Engineer: The target is an acyl-CoA dehydrogenase from Enterobacterales, possibly a single domain of it: MKKIVLTLLLASSFTMAHAAEYVKQNGALSLSTGSGTAEFNINASHGNASGVCNMEGIAESVGAGAGQRNRWVYSDSSSACVAVISELKDGSVYVMTRNCENYCGVSAVGSMDGNYREQ

The starting binder is this nanobody: QWQLVESGGGLVQAGGSLRLSCTASGFTVSKVNTGWYRQTAGNEREWVALITRGGTTLYADSVKGRFTISRDNAKNTVYLQMNSLKPEDTAVYYCTATYINREERKREEYWGQGTPVTVSS

Predicted starting complex, target first:
């Protein structure tokens, strides 16, 4: 009769794990997504000589809001630090951090936040 | 043990060029963020450039367009190409690598010993 062999495939056109680099003025985000998580690395400054922020971790997927394709949340288990990473429908990624000062040089605090665009 | 060793500093005329090298041992430069800071006498260190694990580069505004950071993974080495040098670029240049200490919930930086650069007018 029919061969089952031919029927598989497609649904696993499954988004392959996606890894991409995003930038904003004075900031870089590396994002590797898949399996309900996003591994991220953020490096940013205010453009002055005072220093940089560096933050990395694995964020968990949460429900996407209006205008978003995806949203991930990172919580530092030992502090109040939270990072919210939102992929917008235009393909850009918006980052918001709260209480993550320990990942920053003093004058660089706040520089990780903002909208990053894929390179 | 992590080590960073800078070389390539020296005396150069204003408008000239110089290439600094930073060779790492004990870790792989492509697995961390690496960069350059500089310090003039009596002042705090100032950030100059960064190259991320993924290869994206960032620069302080004062050097943008004149300095280029790059990485050679086969040599486990990071470079800072400095062009159009000015007397204001005179400093000791330090290579750095950033490590995230998740137990202490902070980032830590490893530092080289520094290589002095003097730009004469």
């Amino acid at each position: 009769m029919k061969k089952i062999v031919l029927t598989l495939l497609l649904a696993s056109s499954f988004t392959m794990a996606h890894a991409a680099e995003y930038v904003k003025q004075n900031g870089a985000l590396s994002l590797s997504t898949g399996s309900g998580t996003a591994e991220f690395n953020i490096n940013a400054s205010h453009g002055n000589a005072s220093g940089v922020c560096n933050m990395e971790g694995i964020a968990e997927s949460v429900g996407a809001g209006a205008g978003q394709r995806n949203r991930w949340v990172y919580s530092d288990s030992s502090s109040a630090c939270v990072a919210v990473i939102s992929e917008l429908k235009d393909g850009s990624v918006y980052v918001m951090t709260r209480n993550c000062e320990n990942y920053c040089g003093v004058s660089a605090v706040g520089s990780m936040d903002g909208n990053y665009r894929e390179q | 043990q992590w080590q960073l060793v800078e070389s390539g500093g020296g005396l150069v005329q204003a408008g000239g060029s110089l290439r600094l090298s930073c060779t790492a041992s004990g870790f792989t430069v492509s697995k961390v963020n690496t960069g350059w800071y500089r310090q003039t006498a009596g002042n705090e260190r100032e950030w100059v450039a960064l190259i991320t694990r993924g290869g994206t580069t960032l620069y302080a505004d004062s050097v943008k367009g004149r300095f280029t950071i790059s990485r050679d993974n086969a040599k486990n080495t990071v470079y800072l190409q400095m062009n159009s040098l000015k007397p204001e670029d005179t400093a000791v240049y330090y290579c750095t690598a950033t490590y995230i200490n998740r137990e202490e919930r902070k980032r830590e930086e490893y530092w080289g010993q520094g290589t002095p650069v003097t730009v004469s007018s």

How does it sit on the target?

Analyst: All structures and effects here are computed predictions, with nothing measured in a lab. Numbering runs sequentially along each chain, without an antibody scheme.

In the binder's CDR2, L50, T52 and L58 gather around target N43, and R53 forms a salt bridge with target E56. CDR3 covers target N54 and Y103 through I100 and R107. The framework joins in, with W47 against target S45 and V52, and D61 on the target loop at G47.

Engineer: What does R53Y in CDR2 do?

Analyst: It is predicted to weaken binding greatly. Arginine lies against target N41 and pairs with target E56, whereas the tyrosine variant cannot be placed reliably. Tyrosine has no positive charge, so the lost salt bridge is a likely cause.

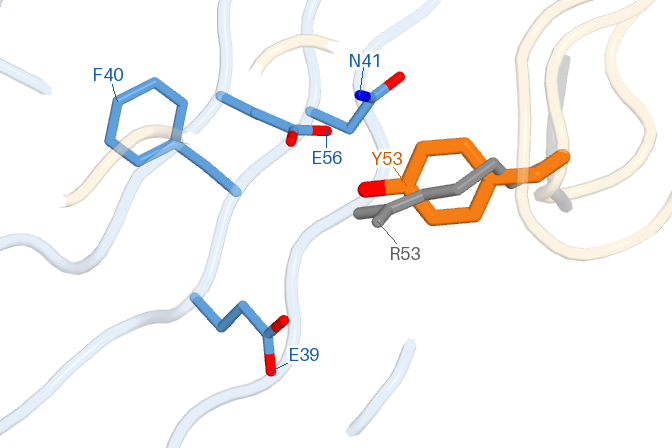
R53Y laid onto the earlier pose near target N41 and E56, with the old side chain gray, the new one orange and target residues blue. Only one of the repeated predictions is pictured each time, with dashes for its possible hydrogen bonds; the discussion ignores those that don't recur across predictions.

Engineer: And N33S, L58T and K106W, one in each CDR?

Analyst: Predicted affinity decreases sharply, and the pose becomes uncertain. In the baseline, N33 hydrogen-bonds to target N43, L58 rests on target N26, G27 and N43, and K106 only grazes the target. Shortening the leucine may remove useful packing, but the three effects cannot be separated.

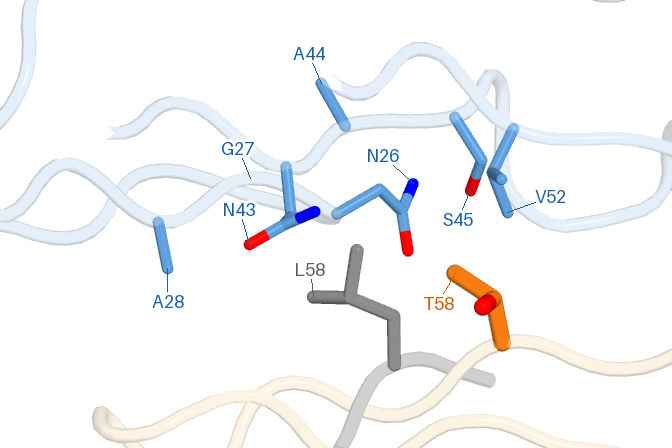
L58T beside target N26, G27 and N43.

Engineer: What about E103A with R107Y, in CDR3?

Analyst: The pair is expected to hurt. Binder position 103 has no lasting contact either way. Y107 keeps arginine's packing on target N54 and Y103, adds target C104, and trades a backbone hydrogen bond with target N102 for a bond to target V52's backbone. These contacts don't readily explain the decline.

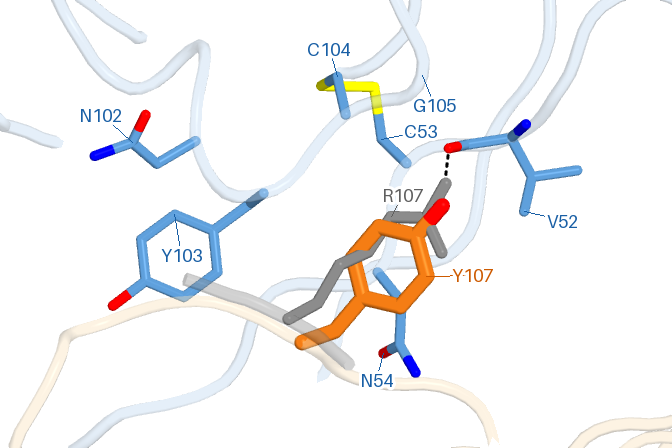
R107Y among target V52, N54, N102, Y103 and C104.

Engineer: Suppose E103A comes with T56I in CDR2.

Analyst: Predicted affinity is essentially unchanged. Threonine touches target A28, and isoleucine extends that to target V23 and Q119, while A103 stays unengaged. The wider contact brings no evident gain, so the starting design remains the baseline.

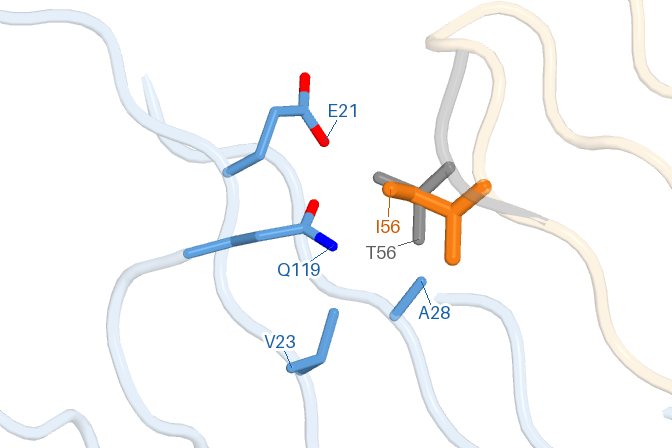
T56I near target V23, A28 and Q119.

Engineer: How do T98N and I100V in CDR3 fare?

Analyst: They are predicted to strengthen binding, and both enter the baseline. T98 hardly reaches target N54, but asparagine hydrogen-bonds to it. V100 retains isoleucine's contacts with target N54, E56 and Y103 and adds target M55. The longer amide and smaller hydrophobe may fit this strand more closely, though neither can be credited alone.

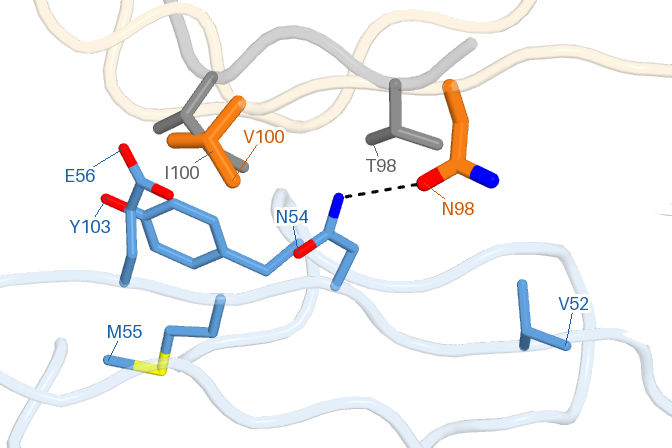
T98N and I100V with target N54, M55, E56 and Y103.

Engineer: What happens with G54R in CDR2?

Analyst: The predicted effect is positive, and R54 is carried forward. Glycine makes no steady contact, while arginine leans on target S30 and hydrogen-bonds to it. This substitution stands alone, and the gain plausibly comes from a long polar side chain reaching a strand that glycine cannot.

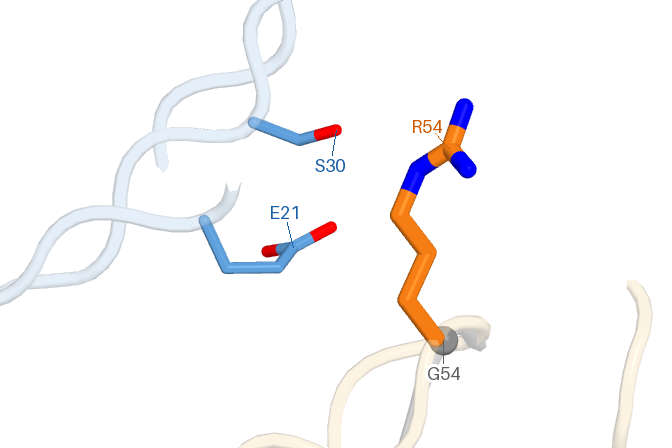
G54R near target E21 and S30.

Engineer: And N33A, T56I and R105G together?

Analyst: They are predicted to stabilize the complex, making this variant the baseline. A33 gives up the hydrogen bond to target N43, and I56 touches target E21 as well as A28. R105 had a salt bridge to target D76 and a hydrogen bond to target S78; glycine holds only S78, through its backbone.

Elsewhere, binder L50 gains target V52 and N98 engages target N54 more fully, although R54 loses its bond to target S30. Smaller residues at 33 and 105 may let the surfaces settle together.

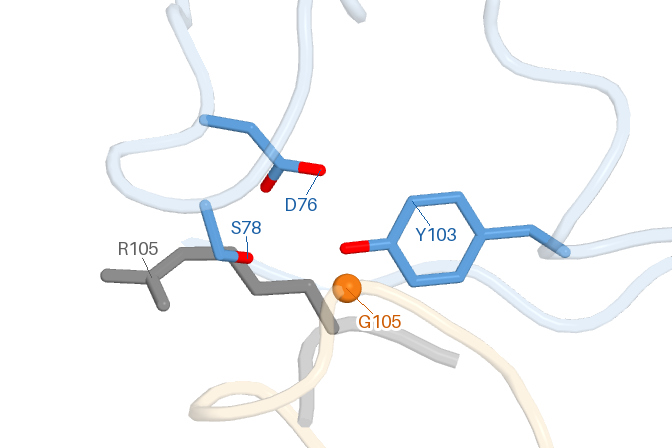
R105G with target D76, S78 and Y103.

Engineer: What comes of R54N with K106W?

Analyst: Predicted affinity decreases steeply. In this baseline R54 forms a salt bridge with target E21; asparagine still touches E21 but bonds to target S30 instead. K106 rests against target N102, which tryptophan merely brushes. Binder N98 also loses a hydrogen bond to target N54. The missing charge pair may matter, but either substitution could be responsible.

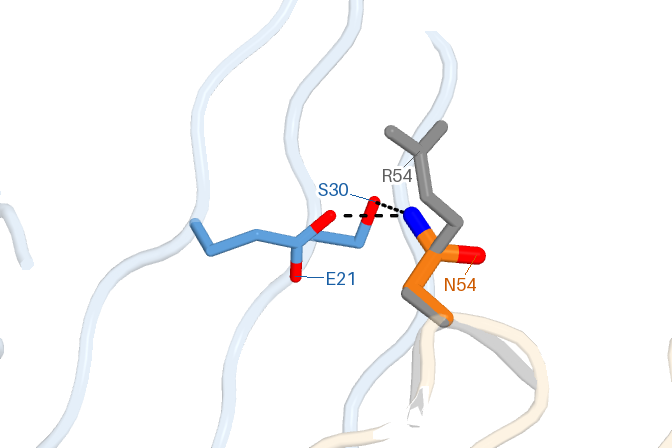
R54N beside target E21 and S30.

Engineer: How about T52N in CDR2 with V100I?

Analyst: The predicted effect is neutral, and the baseline stays. Either residue at 52 sits against target N43. Isoleucine at 100 loses target M55 but keeps valine's other partners, and a few contacts disappear elsewhere. Both positions seem to tolerate these modest changes, at least together.

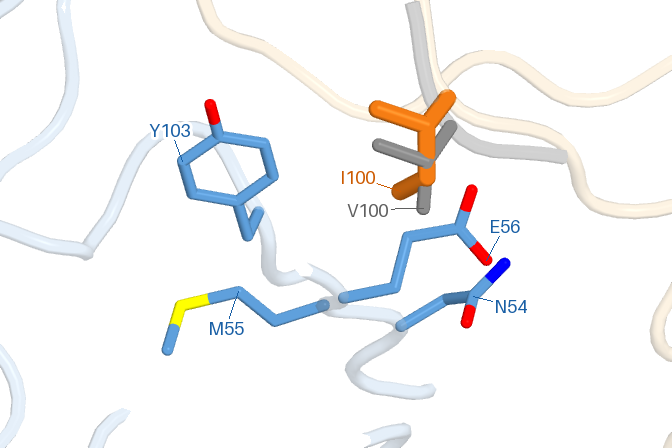
V100I against target N54, M55, E56 and Y103.

Engineer: What do R53N and G105L do?

Analyst: They are predicted to destabilize the complex severely. N53 hydrogen-bonds to target N41 but lacks the salt bridge to target E56. L105 lies on target S78 and S79, replacing glycine's backbone bond to S78. The binder shifts, and W47 loses target A49 and V52. Lost charge, added bulk or both could drive that movement.

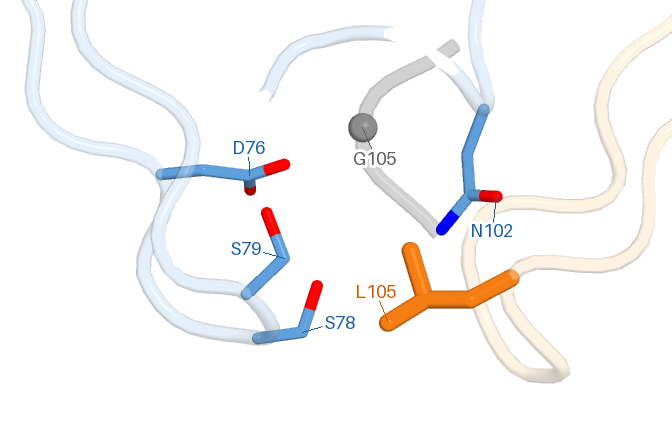
G105L near target S78 and S79, with the old binder laid onto the new pose.

Engineer: And L58N in CDR2 with Y99L in CDR3?

Analyst: This variant is expected to hurt badly, and it has no dependable pose. Y99 only skims target N54, whereas L58 covers target N26, G27 and N43. That makes the polar replacement for leucine the likelier cause, though it is not isolated.

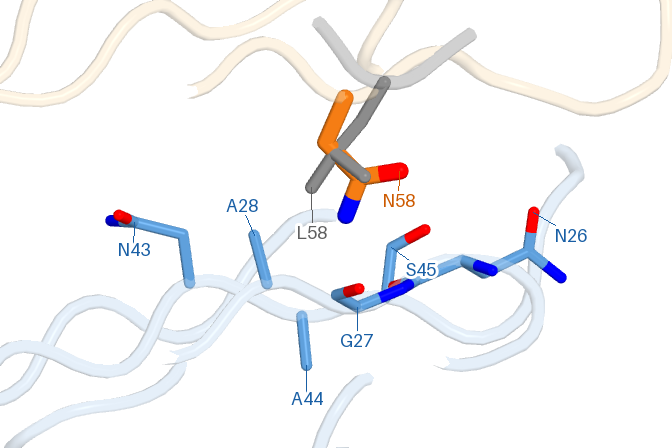
L58N near target N26, G27 and N43.

Engineer: What about T52Y, L58T and R107I?

Analyst: The predicted effect is strongly negative, again without a trustworthy placement. In the baseline, T52 and L58 both meet target N43, while R107 bonds to the backbone of target V52 and N102 and lies along target N54, Y103 and C104. Both loops are altered at once, so the blame cannot be divided.

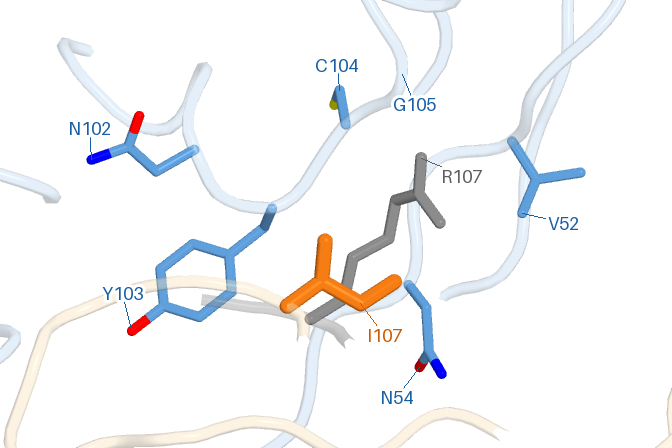
R107I among target V52, N54, N102, Y103 and C104.

Engineer: How do I56V and L58A, both in CDR2, turn out?

Analyst: They are predicted to weaken binding substantially. V56 keeps target A28 but loses target E21, and A58 holds none of leucine's contacts with target N26, G27 and N43. Binder L50 also leaves target V52. Since position 56 accepts threonine or isoleucine, the missing leucine bulk is the more probable explanation.

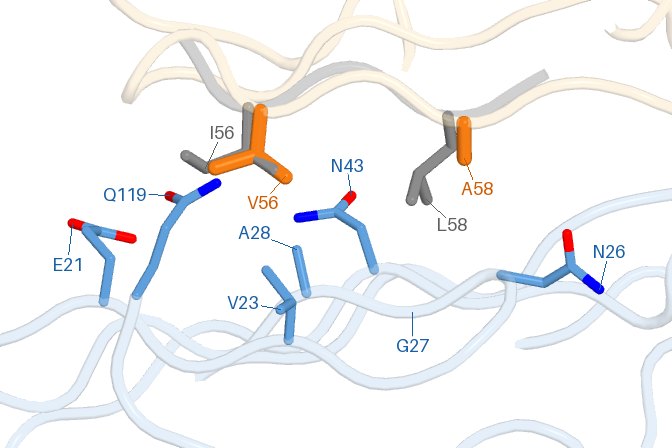
I56V and L58A with target E21, N26, G27, A28 and N43.

Engineer: And Y99W with R107G in CDR3?

Analyst: Predicted affinity decreases markedly. W99 loses tyrosine's faint touch on target N54. G107 preserves the backbone bond to target N102 but sheds arginine's contacts with target V52, N54, Y103 and C104. The pose moves, taking binder W47 off target A49 and V52. A backbone bond alone may be too little to anchor this loop.

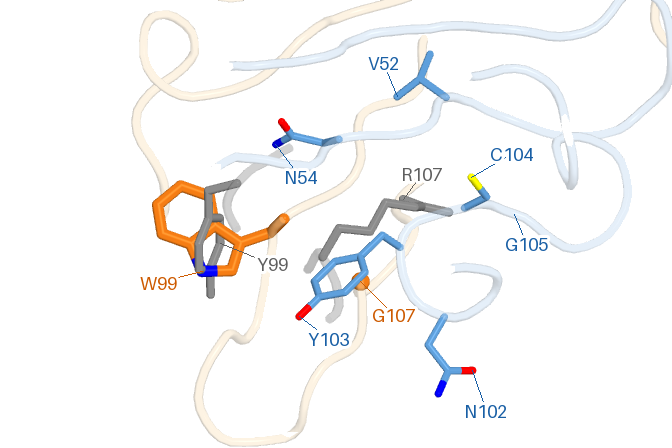
Y99W and R107G near target V52, N54, N102 and Y103.

Engineer: What is the effect of L50Y and Y59G in CDR2?

Analyst: They are predicted to destabilize the complex. Y50 meets target N43 and V52 just as leucine does, and position 59 scarcely reaches target N26 in either form. The contacts leave this result unexplained.

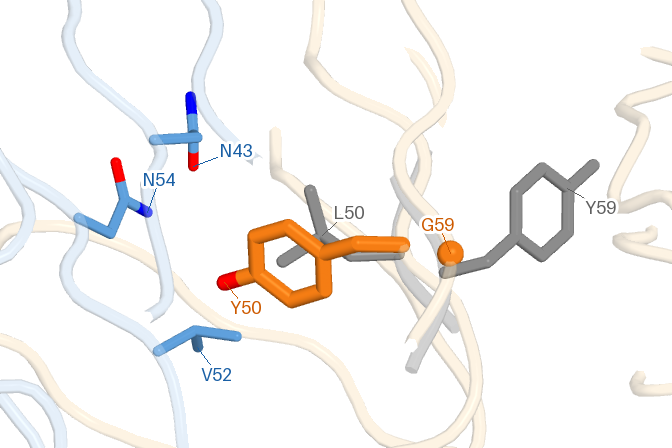
L50Y and Y59G with target N43, V52 and N54.

Engineer: What about Y99R with R107N?

Analyst: Predicted affinity increases, and both join the baseline. R99 has no persistent target contact. N107 gives up target V52 and C104, but keeps the packing on target N54 and Y103 and the backbone bond to target N102. It also hydrogen-bonds to target N54, while binder N98 stops doing so. A compact amide may suit that site, although an indirect contribution from R99 is possible.

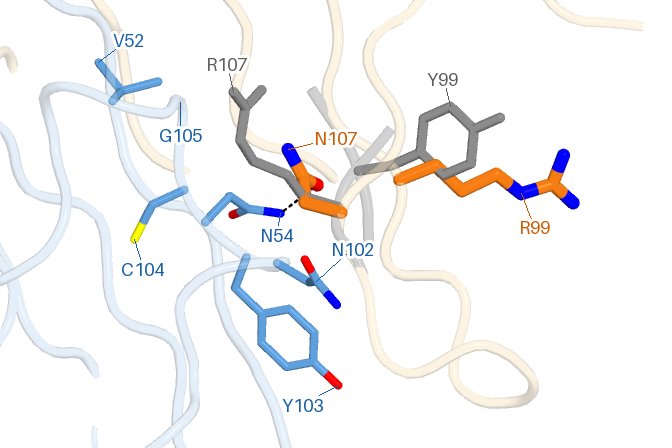
Y99R and R107N near target V52, N54, N102 and Y103.

Engineer: How does R53H with K106D fare?

Analyst: It is expected to hurt considerably. Histidine touches and hydrogen-bonds to target N41, but the salt bridge to target E56 is gone. D106 rests on target N102 as lysine does. The binder shifts, and E46 and W47 lose target A49. Histidine is shorter than arginine and mostly uncharged, which may explain this, though the charge reversal at 106 could contribute.

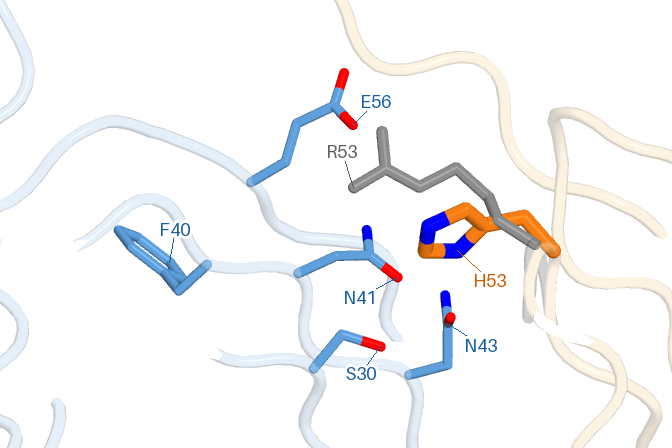
R53H beside target N41, N43 and E56.

Engineer: And L50Y and I56F in CDR2, with E109D in CDR3?

Analyst: They are predicted to weaken binding by a wide margin. Y50 keeps target V52 but loses target N43. F56 spreads beyond target V23 and A28 to E21 and Q119, and D109 loses a marginal contact with target V52. Binder N107 lets go of target N54 as N98 bonds to it again. The two rings may crowd the interface, but their effects are not separated.

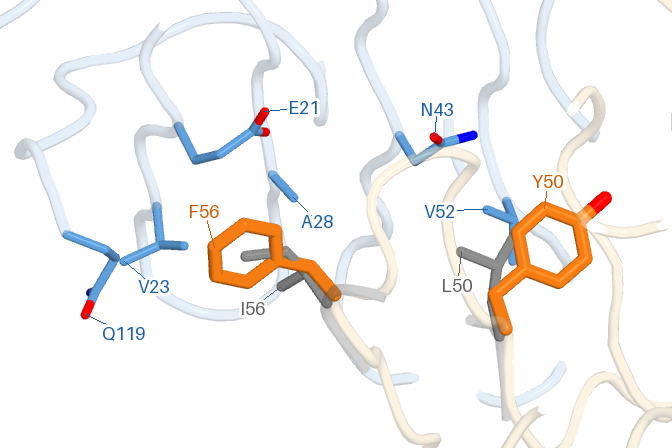
L50Y and I56F with target E21, V23, A28, N43, V52 and Q119.

Engineer: Which design is best overall?

Analyst: The one carrying N33A, G54R, T56I, T98N, Y99R, I100V, R105G and R107N. Its predicted binding is far stronger than the start's, with a confidently modelled interface: QWQLVESGGGLVQAGGSLRLSCTASGFTVSKVATGWYRQTAGNEREWVALITRRGITLYADSVKGRFTISRDNAKNTVYLQMNSLKPEDTAVYYCTANRVNREEGKNEEYWGQGTPVTVSS

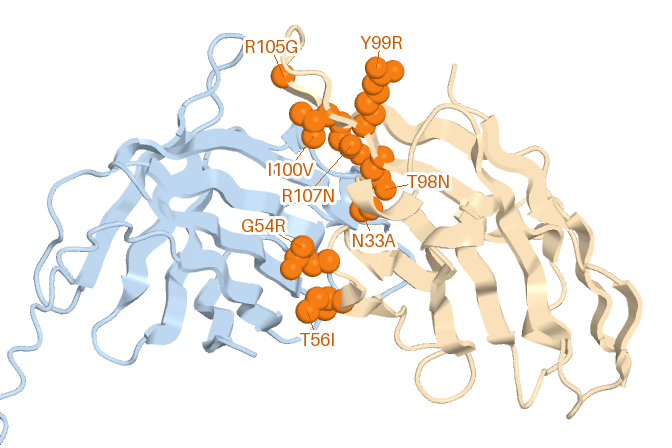
The whole final complex, with the target pale blue, the binder pale orange and side chains that differ from the start as orange spheres.

Engineer: So what does this target want from a binder?

Analyst: In CDR2, the predictions favor arginine at 53 facing target E56, arginine at 54 near target E21 and S30, and leucine at 58 over target N26, G27 and N43. Medium aliphatic residues suit 50 and 56. The framework, especially W47, should stay seated around target A49 and V52.

In CDR3, they favor asparagines at 98 and 107 around target N54, a modest hydrophobe at 100, glycine at 105 with its backbone bonded to target S78, and lysine at 106 beside target N102.

They disfavor removing the charge at 53, shrinking 58, putting tyrosine at 50, and using tyrosine, isoleucine or glycine at 107. Only positions 53 and 54 are varied singly, so the other preferences are inferred from combinations and contacts.